The target is a bacterial homolog of the transcriptional repressor SmtB: MAEFDEKRSKTLEEILKKLPKEELLYELAELFKIFGDSSRIRILSLLQKEKLCVSEISTLLNLSQSAISHQLRILRQARLVRYKKIGKEVFYELDDDHIEKIFEQGLEHIQEM

The starting design was a 79-residue minibinder: SDEERERAVAELRAQRDRLRRDYEQSSSESQIAWMAKYVLELSDLVLKHPADVPSSRIRILTVAPEFAANAVRALEEAQ

The two are predicted to dock like this:
Amino acid sequence: MAEFDEKRSKTLEEILKKLPKEELLYELAELFKIFGDSSRIRILSLLQKEKLCVSEISTLLNLSQSAISHQLRILRQARLVRYKKIGKEVFYELDDDHIEKIFEQGLEHIQEM
Amino acid sequence: SDEERERAVAELRAQRDRLRRDYEQSSSESQIAWMAKYVLELSDLVLKHPADVPSSRIRILTVAPEFAANAVRALEEAQ
């Protein structure tokens, strides 16, 4: 009985240490809600490989430029993409630092267990 | 309540099973795929000890596996 209670208490501590805090869980859930749209994921997959402007993404995904611009605005507001103006063209790319930072915070919770 | 926990656990389990299937069939090595793997591992942890996890955290987590599975499938289609 005492050994069982100690074992359960240790298990509880290990689980609680591995779980992200509630604030990080909310950020993760909101991030994946954005990922849950197939057009947004396809855009992110392209930008993982190359910096692209709206017309290029529109051509590659066979979606209208207005639809692509709308999705890029959502992705930029969520800090999943950023843009740079090169000449008169606006090119989009993944915001790797932000995505990596969120993922590293999750890894730190697991590793601290 | 116990009923809320049971519903959240059942939903998480269903979505975790879907994510595991899609992830195991994936060949992607992108950061998005790695984040989906993290969600899978977190879901596995919660489902191993569901009574020990606050129900509020289970509920927050339940949406992530569904959207991670969608992300994995989209990555496979893009390749």

The site was a largely helical, hydrophobic surface. The binder's second helix lay against target residues including Leu28, Phe32, Phe103 and Ile110, the following loop met the target from Arg8 to Leu19, and the third helix ran along it from Glu22 to Ile41. All structures and outcomes described here were computed, not measured.

## Mutant 1: positions 52 and 67

This mutant had phenylalanine in place of Asp52 and glutamate in place of Phe67. In the binder's loop, Asp52 had formed a salt bridge with target Arg8 and touched target Leu12. On the third helix, Phe67 had covered target Phe32, Lys33 and Gly36.

The calculation disfavored the pair, and the starting design was kept. No reliable pose emerged to show why.

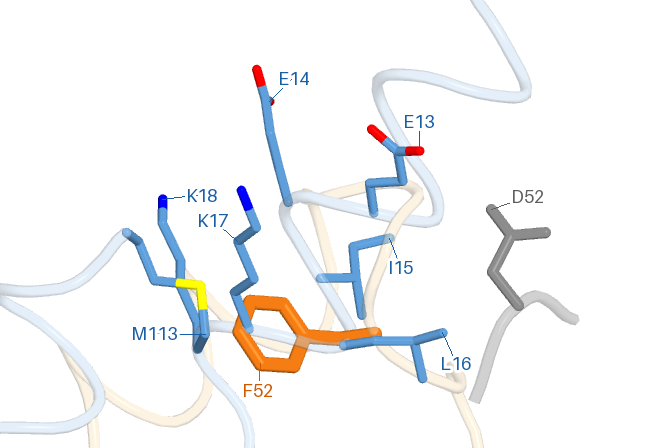
Phenylalanine (orange) in place of Asp52 (gray), overlaid on the earlier pose, with target residues including Ile15, Leu16 and Lys18 in blue. The close-ups each come from a single predicted structure, whose polar contacts are dashed; the text goes by what most predictions agree on, which may be fewer bonds.

## Mutant 2: position 57

Lysine went in place of Arg57, a third-helix residue that had rested on target Leu25. The substitution was predicted to be harmful and was dropped. Lysine preserves the positive charge, so charge alone seemed not to be the issue, but the binder could not be placed with enough confidence to say more.

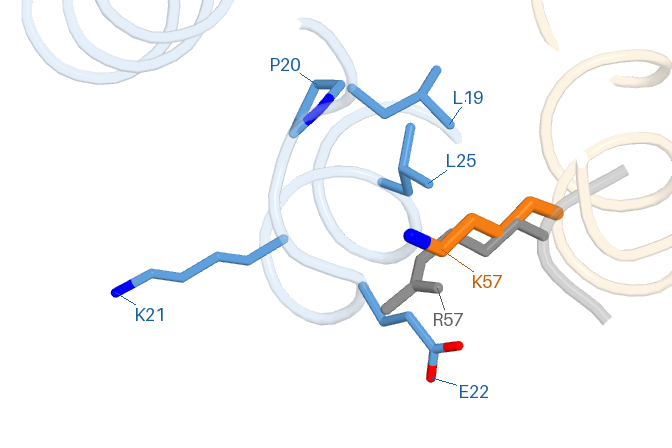
Lysine in place of Arg57, with target Leu19, Pro20, Glu22 and Leu25.

## Mutant 3: positions 52 and 67

Leucine in place of Asp52, the partner of target Arg8, came with glutamate in place of Phe67, which had lain over target Phe32, Lys33 and Gly36. The modelled interface improved, making this the best design so far.

Leu52 touched target Arg8, Thr11 and Ile15, while Glu67 stayed against target Phe32 and Lys33. This mutant differed from the first only at position 52, so leucine was preferred there to phenylalanine, perhaps because a rigid ring fits poorly. The effect of glutamate was not isolated.

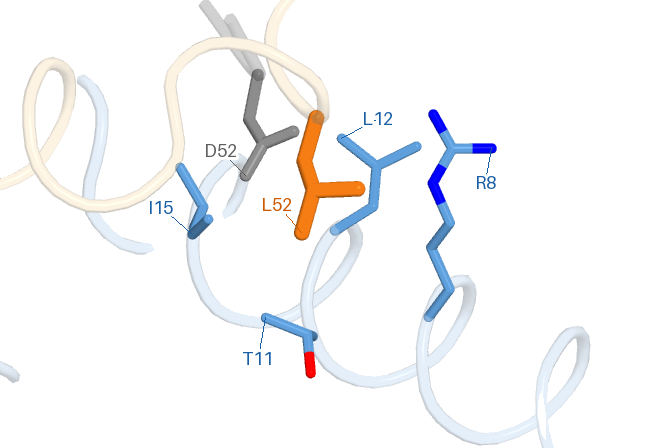
Leucine in place of Asp52, with target Arg8, Thr11, Leu12 and Ile15.

## Mutant 4: positions 60 and 61

The third helix received valine in place of Ile60 and glycine in place of Leu61. Ile60 had contacted target Glu22, Leu25 and Tyr26, whereas Leu61 had only grazed that leucine.

The pair was strongly disfavored and discarded, with no dependable pose. Glycine tends to destabilize helices, making it a plausible cause, although valine may have contributed.

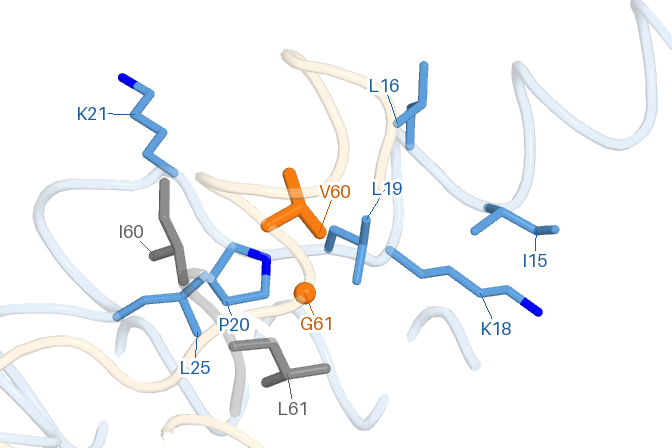
Valine and glycine in place of Ile60 and Leu61, overlaid on the earlier pose, with target Leu19, Pro20 and Leu25.

## Mutant 5: positions 34 and 68

Phenylalanine stood in place of Trp34, which had reached from the second helix to target Phe103 and Ile110, and isoleucine in place of Ala68, which had met target Phe32 from the third.

The modelled interface deteriorated sharply, and neither substitution was kept. The pose was uncertain, but the smaller ring may have covered too little surface, or isoleucine may have crowded target Phe32.

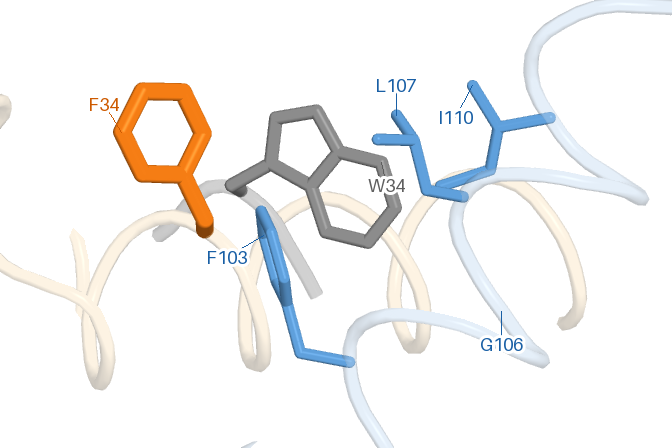
Phenylalanine in place of Trp34, with target Phe103, Gly106, Leu107 and Ile110.

## Mutant 6: position 74

Valine was put in place of Ala74, late in the third helix and against target Gly36, Asp37 and Ser38. The calculation disfavored it, so alanine stayed.

Valine kept those contacts, but binder Leu75 and Ala78 both lost target Ile41, and Ala78 also lost target Ser38. The added bulk probably lifted the end of the helix away.

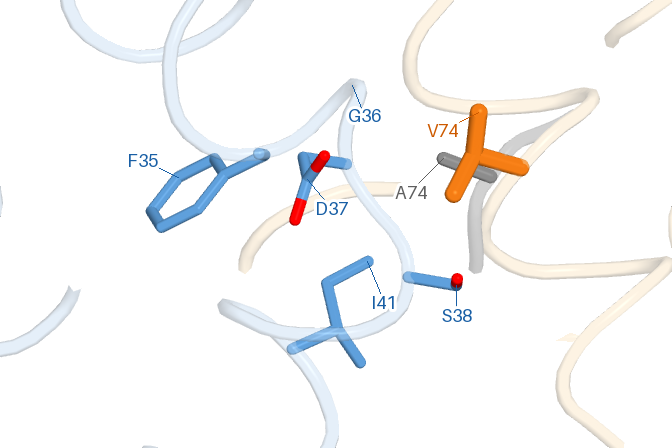
Valine in place of Ala74, with target Gly36, Asp37, Ser38 and Ile41.

## Mutant 7: positions 31, 57 and 78

This mutant combined leucine in place of Gln31, glutamine in place of Arg57 and serine in place of Ala78. Gln31, on the second helix, had brushed target Ile99. Arg57 had touched target Leu19 and Glu22 and hydrogen-bonded to the backbone of target Pro20. Ala78, near the binder's end, had met target Ser38, Ile41 and Arg42.

The set was predicted to be harmless but no better, and was not adopted. Leu31 reached target Phe103, while Gln57 lost the hydrogen bond and Ser78 lost target Arg42, so gains and losses may have cancelled.

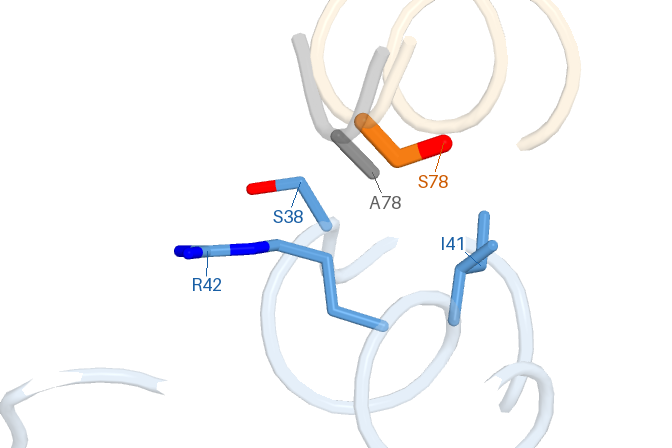
Serine in place of Ala78, with target Ser38, Ile41 and Arg42.

## Mutant 8: position 60

Alanine went in place of Ile60, which had lain against target Glu22, Leu25 and Tyr26. The modelled interface improved greatly, and this became the best design so far.

Ala60 still touched target Glu22 and Tyr26, and binder Ser56 gained a hydrogen bond to that glutamate. A small side chain may have let the helix settle better, and alanine also suits a helix more than isoleucine does. The earlier valine was no clean test of size, since it came with glycine next door.

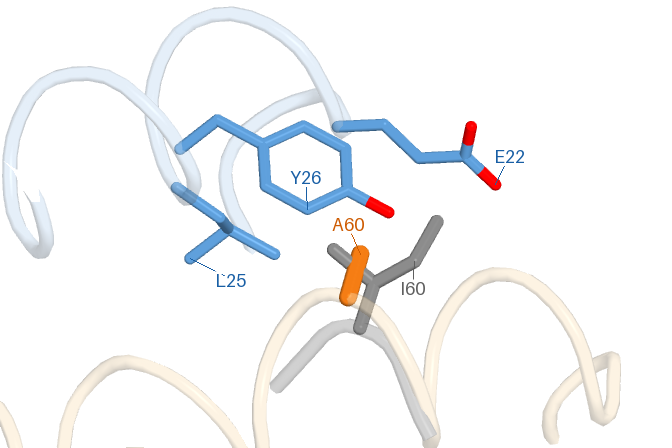
Alanine in place of Ile60, with target Glu22, Leu25 and Tyr26.

## Mutant 9: position 57

Histidine was tried in place of Arg57, which had leaned on target Leu19 and hydrogen-bonded to the target backbone at Leu19 and Pro20. The calculation was indifferent, and arginine remained. His57 lay against target Leu19 and Glu22 without those bonds, so ring packing may have made up for them.

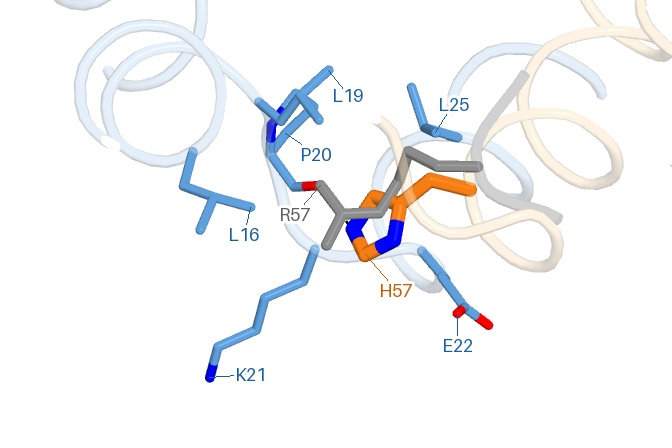
Histidine in place of Arg57, with target Leu19, Pro20 and Glu22.

## Mutant 10: position 67

Glutamine stood in place of Glu67, which had contacted target Ala29, Phe32 and Lys33. The substitution was predicted to be harmless, without a gain, and was not kept. Gln67 still met target Phe32 and Lys33, suggesting that a negative charge beside the lysine mattered little.

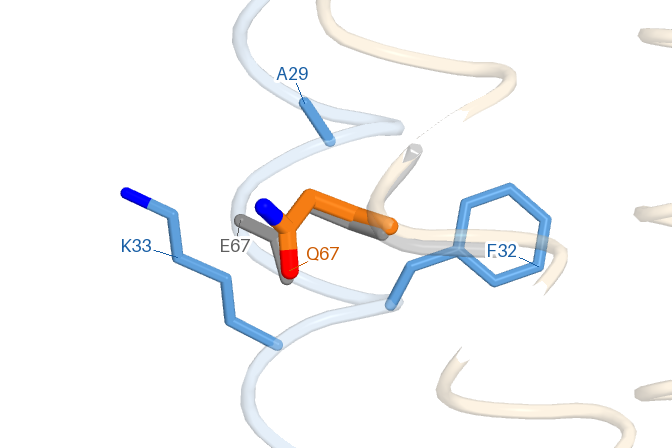
Glutamine in place of Glu67, with target Ala29, Phe32 and Lys33.

## Mutant 11: positions 52, 57 and 63

Here the binder had valine in place of Leu52, tyrosine in place of Arg57 and arginine in place of Val63. Leu52 had touched target Arg8 and Thr11, Arg57 had bonded to the target backbone at Leu19 and Pro20, and Val63, on the third helix, had rested on target Ala29.

The combination was predicted to be helpful and became the best design so far. Val52 met target Leu12 and Leu16. Tyr57 spread over target Leu19, Pro20, Glu22 and Leu25, keeping a hydrogen bond to the proline's backbone. Arg63 retained target Ala29 and added a salt bridge to target Glu30, though close to the like charge of target Lys33. Broader packing and the salt bridge could both have helped, but no single substitution could be credited.

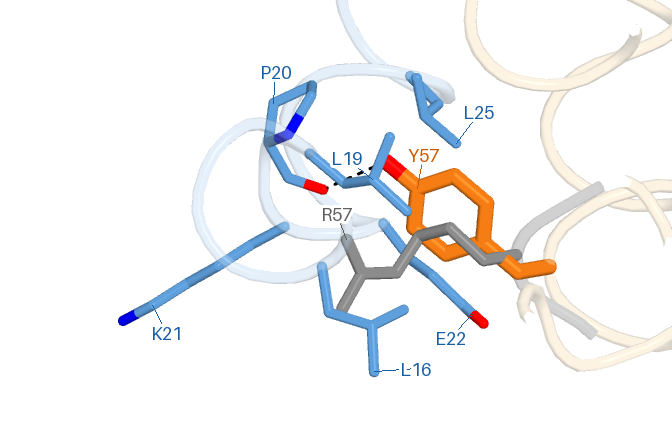
Tyrosine in place of Arg57, with target Leu19, Pro20, Glu22 and Leu25.

## Mutant 12: positions 49 and 53

The loop received valine in place of His49, which had touched target Ile15, and tryptophan in place of Val53, which had touched target Leu19. The modelled interface deteriorated, and both were dropped.

Val49 made no lasting contact. Trp53 reached target Leu16 and Leu19, but binder Val52 lost target Leu12 and binder Trp34 lost target Phe103. Either the missing histidine or the large ring may have shifted the binder.

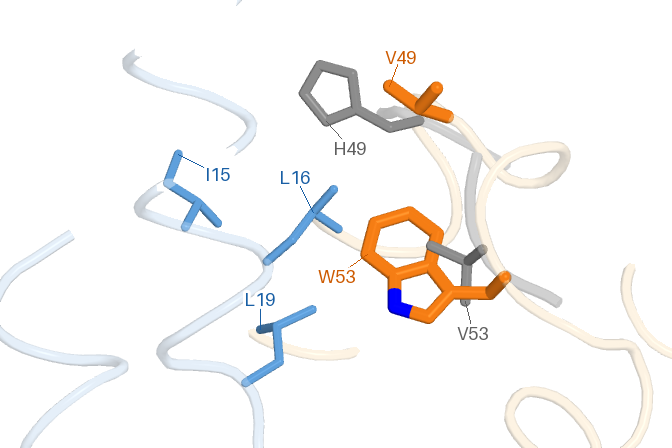
Tryptophan in place of Val53 and valine in place of His49, with target Ile15, Leu16 and Leu19.

## Mutant 13: position 52

Glutamate went in place of Val52, which had sat against target Leu12 and Leu16. The prediction hardly moved, and valine was retained. Glu52 kept only target Leu16, plausibly through the nonpolar stem of its side chain, so this loop position appeared to tolerate a charge.

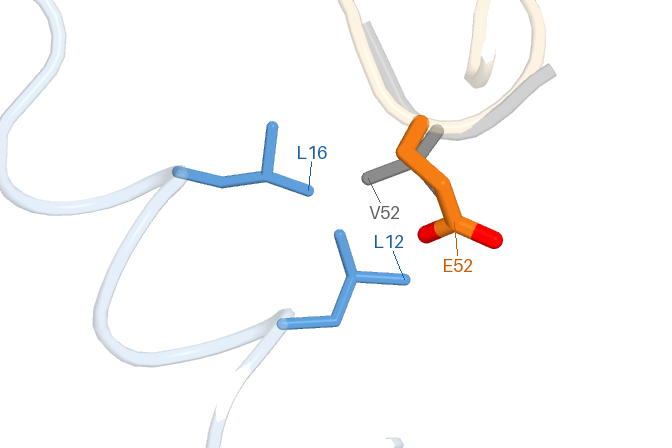
Glutamate in place of Val52, with target Leu12 and Leu16.

## Mutant 14: position 70

Serine was put in place of Asn70, a third-helix residue in faint contact with target Gly36. It was predicted to be harmless but offered no advantage, so it was left out. Serine made the same glancing contact, as might be expected at the edge of an interface.

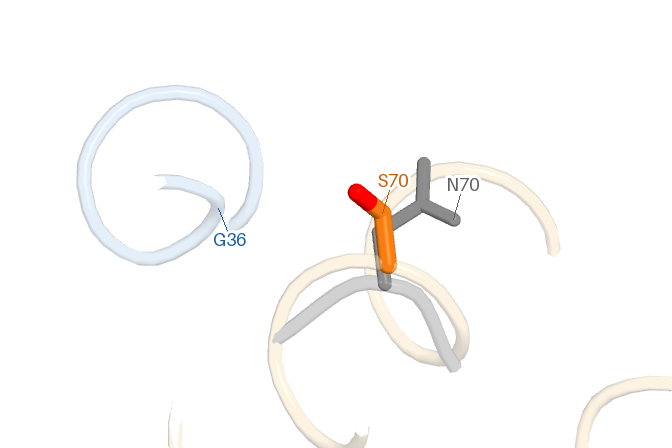
Serine in place of Asn70, with target Gly36.

## Mutant 15: positions 57, 61 and 71

The third helix took valine in place of Tyr57, tryptophan in place of Leu61 and isoleucine in place of Ala71. Tyr57 had covered target Leu19, Pro20, Glu22 and Leu25, Leu61 had met target Leu25, and Ala71 had faced target Phe32 and Phe35.

The calculation strongly disfavored the set, which gave no trustworthy pose and was discarded. Valine cannot supply tyrosine's hydrogen bond, and the two larger residues may have crowded the interface, but these causes could not be separated.

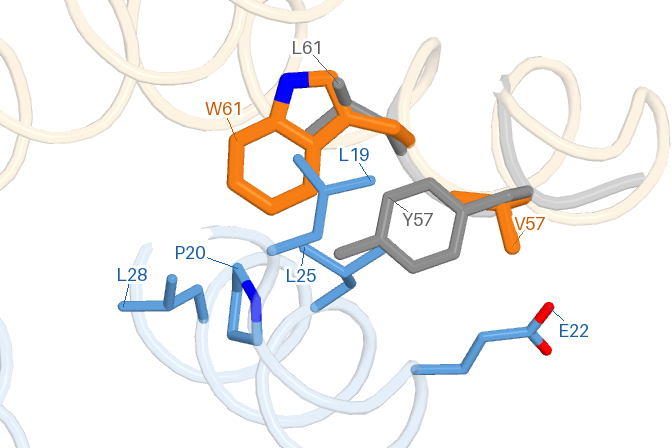
Valine and tryptophan in place of Tyr57 and Leu61, overlaid on the earlier pose, with target Leu19, Pro20, Leu25 and Leu28.

## Mutant 16: positions 63 and 71

Tyrosine in place of Arg63, the salt-bridge partner of target Glu30, came with aspartate in place of Ala71, the neighbor of target Phe32 and Phe35.

This pair was predicted to be very harmful and was not kept. The pose was unresolved. Burying a charge against two aromatic rings would probably be costly, although the tyrosine could have shared the blame.

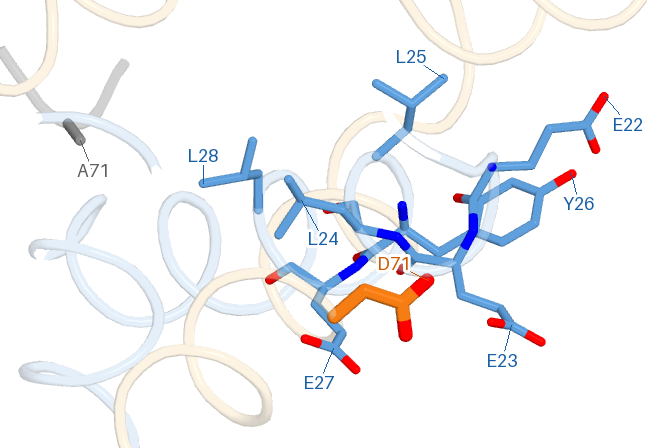
Aspartate in place of Ala71, overlaid on the earlier pose, with target residues Glu22 through Leu28.

## Mutant 17: positions 41 and 63

Glutamine went in place of both Glu41, which had skimmed target Ile110 from the second helix, and Arg63, which had engaged target Ala29 and Glu30. The modelled interface fared about the same, and the best design so far stood.

Gln41 settled on target Ile110, and Gln63 kept target Ala29. The lost salt bridge may have been worth little, or been offset by the new packing and reduced repulsion from target Lys33.

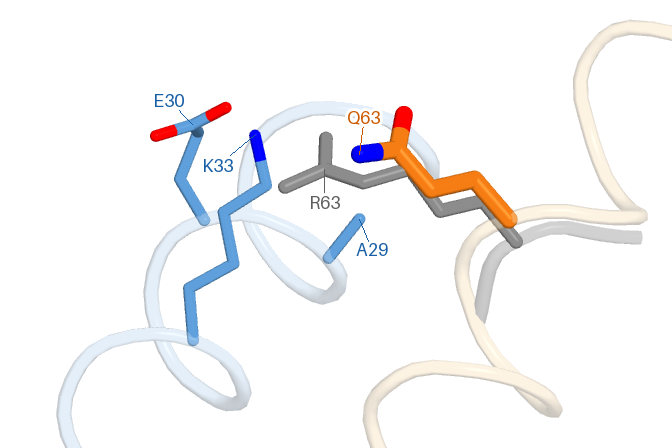
Glutamine in place of Arg63, with target Ala29, Glu30 and Lys33.

## Mutant 18: position 45

Valine stood in place of Leu45, a second-helix residue that had touched target Ile15. Neither favored nor disfavored by the calculation, it was not carried forward. Val45 and binder Leu42 both met target Ile110, apparently trading one hydrophobic contact for another.

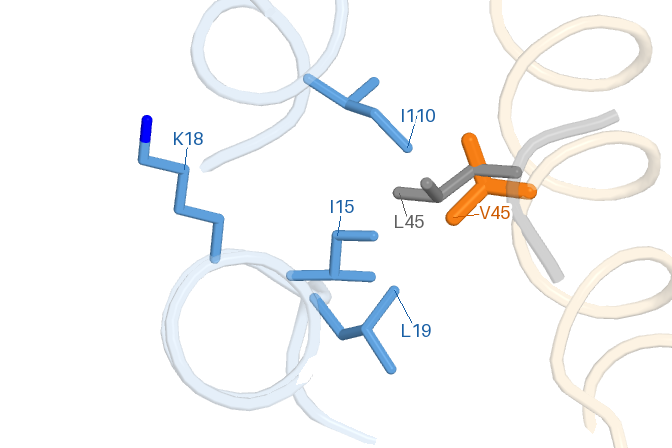
Valine in place of Leu45, with target Ile15, Lys18, Leu19 and Ile110.

## Mutant 19: position 42

Glutamine was tried in place of Leu42, which had reached target Pro20 from the second helix. It was predicted to be harmless, with no benefit, and leucine stayed. Gln42 kept the proline contact, suggesting that a polar side chain of similar size could serve there.

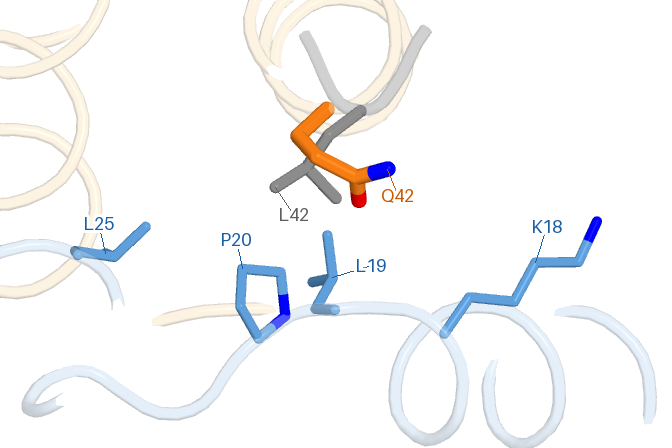
Glutamine in place of Leu42, with target Lys18, Leu19, Pro20 and Leu25.

## The resulting design

The best design overall was mutant 11: SDEERERAVAELRAQRDRLRRDYEQSSSESQIAWMAKYVLELSDLVLKHPAVVPSSYIRALTRAPEEAANAVRALEEAQ

It carried valine in place of Asp52, tyrosine in place of Arg57, alanine in place of Ile60, arginine in place of Val63 and glutamate in place of Phe67. The calculation strongly favored it over the start, and its interface was predicted with confidence.

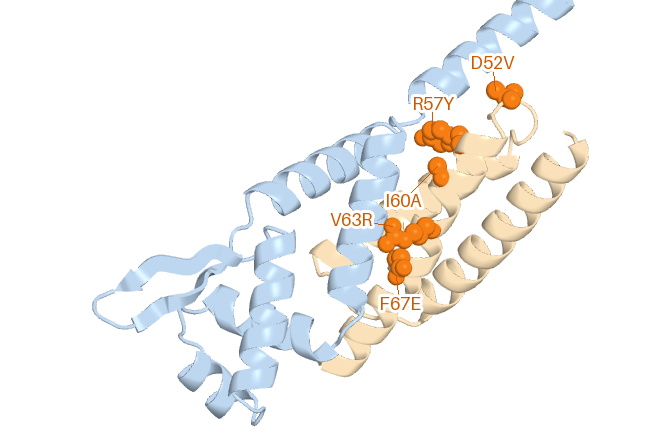
The whole final complex, with the target pale blue, the binder pale orange and the side chains that differ from the start as orange spheres.

## What the predictions favored

In the final model, binder Trp34, Met35, Tyr38 and Val39 covered the hydrophobic surface around target Leu28, Phe32, Phe103 and Ile110. Along the third helix, the predictions favored small side chains at close approaches. Alanine at 60 gave the clearest single gain, and alanine at 74 was preferred to valine. Alanines at 68 and 71 also looked worth keeping, though they were changed only in combinations.

At binder position 57, the best design used a ring that both packed and hydrogen-bonded at the target's Leu19 and Pro20 loop. Position 52 accepted leucine, valine or glutamate. The charges at 63 and 67 seemed dispensable, and positions 42, 45 and 70 tolerated the substitutions tried.

The predictions argued against phenylalanine at 52, lysine at 57 and extra bulk at 74. With less certainty about individual causes, they also argued against glycine or tryptophan at 61, tryptophan at 53, shrinking Trp34, His49 or Tyr57, and placing bulk at 68 or 71, or a charge at 71, against the target's phenylalanines.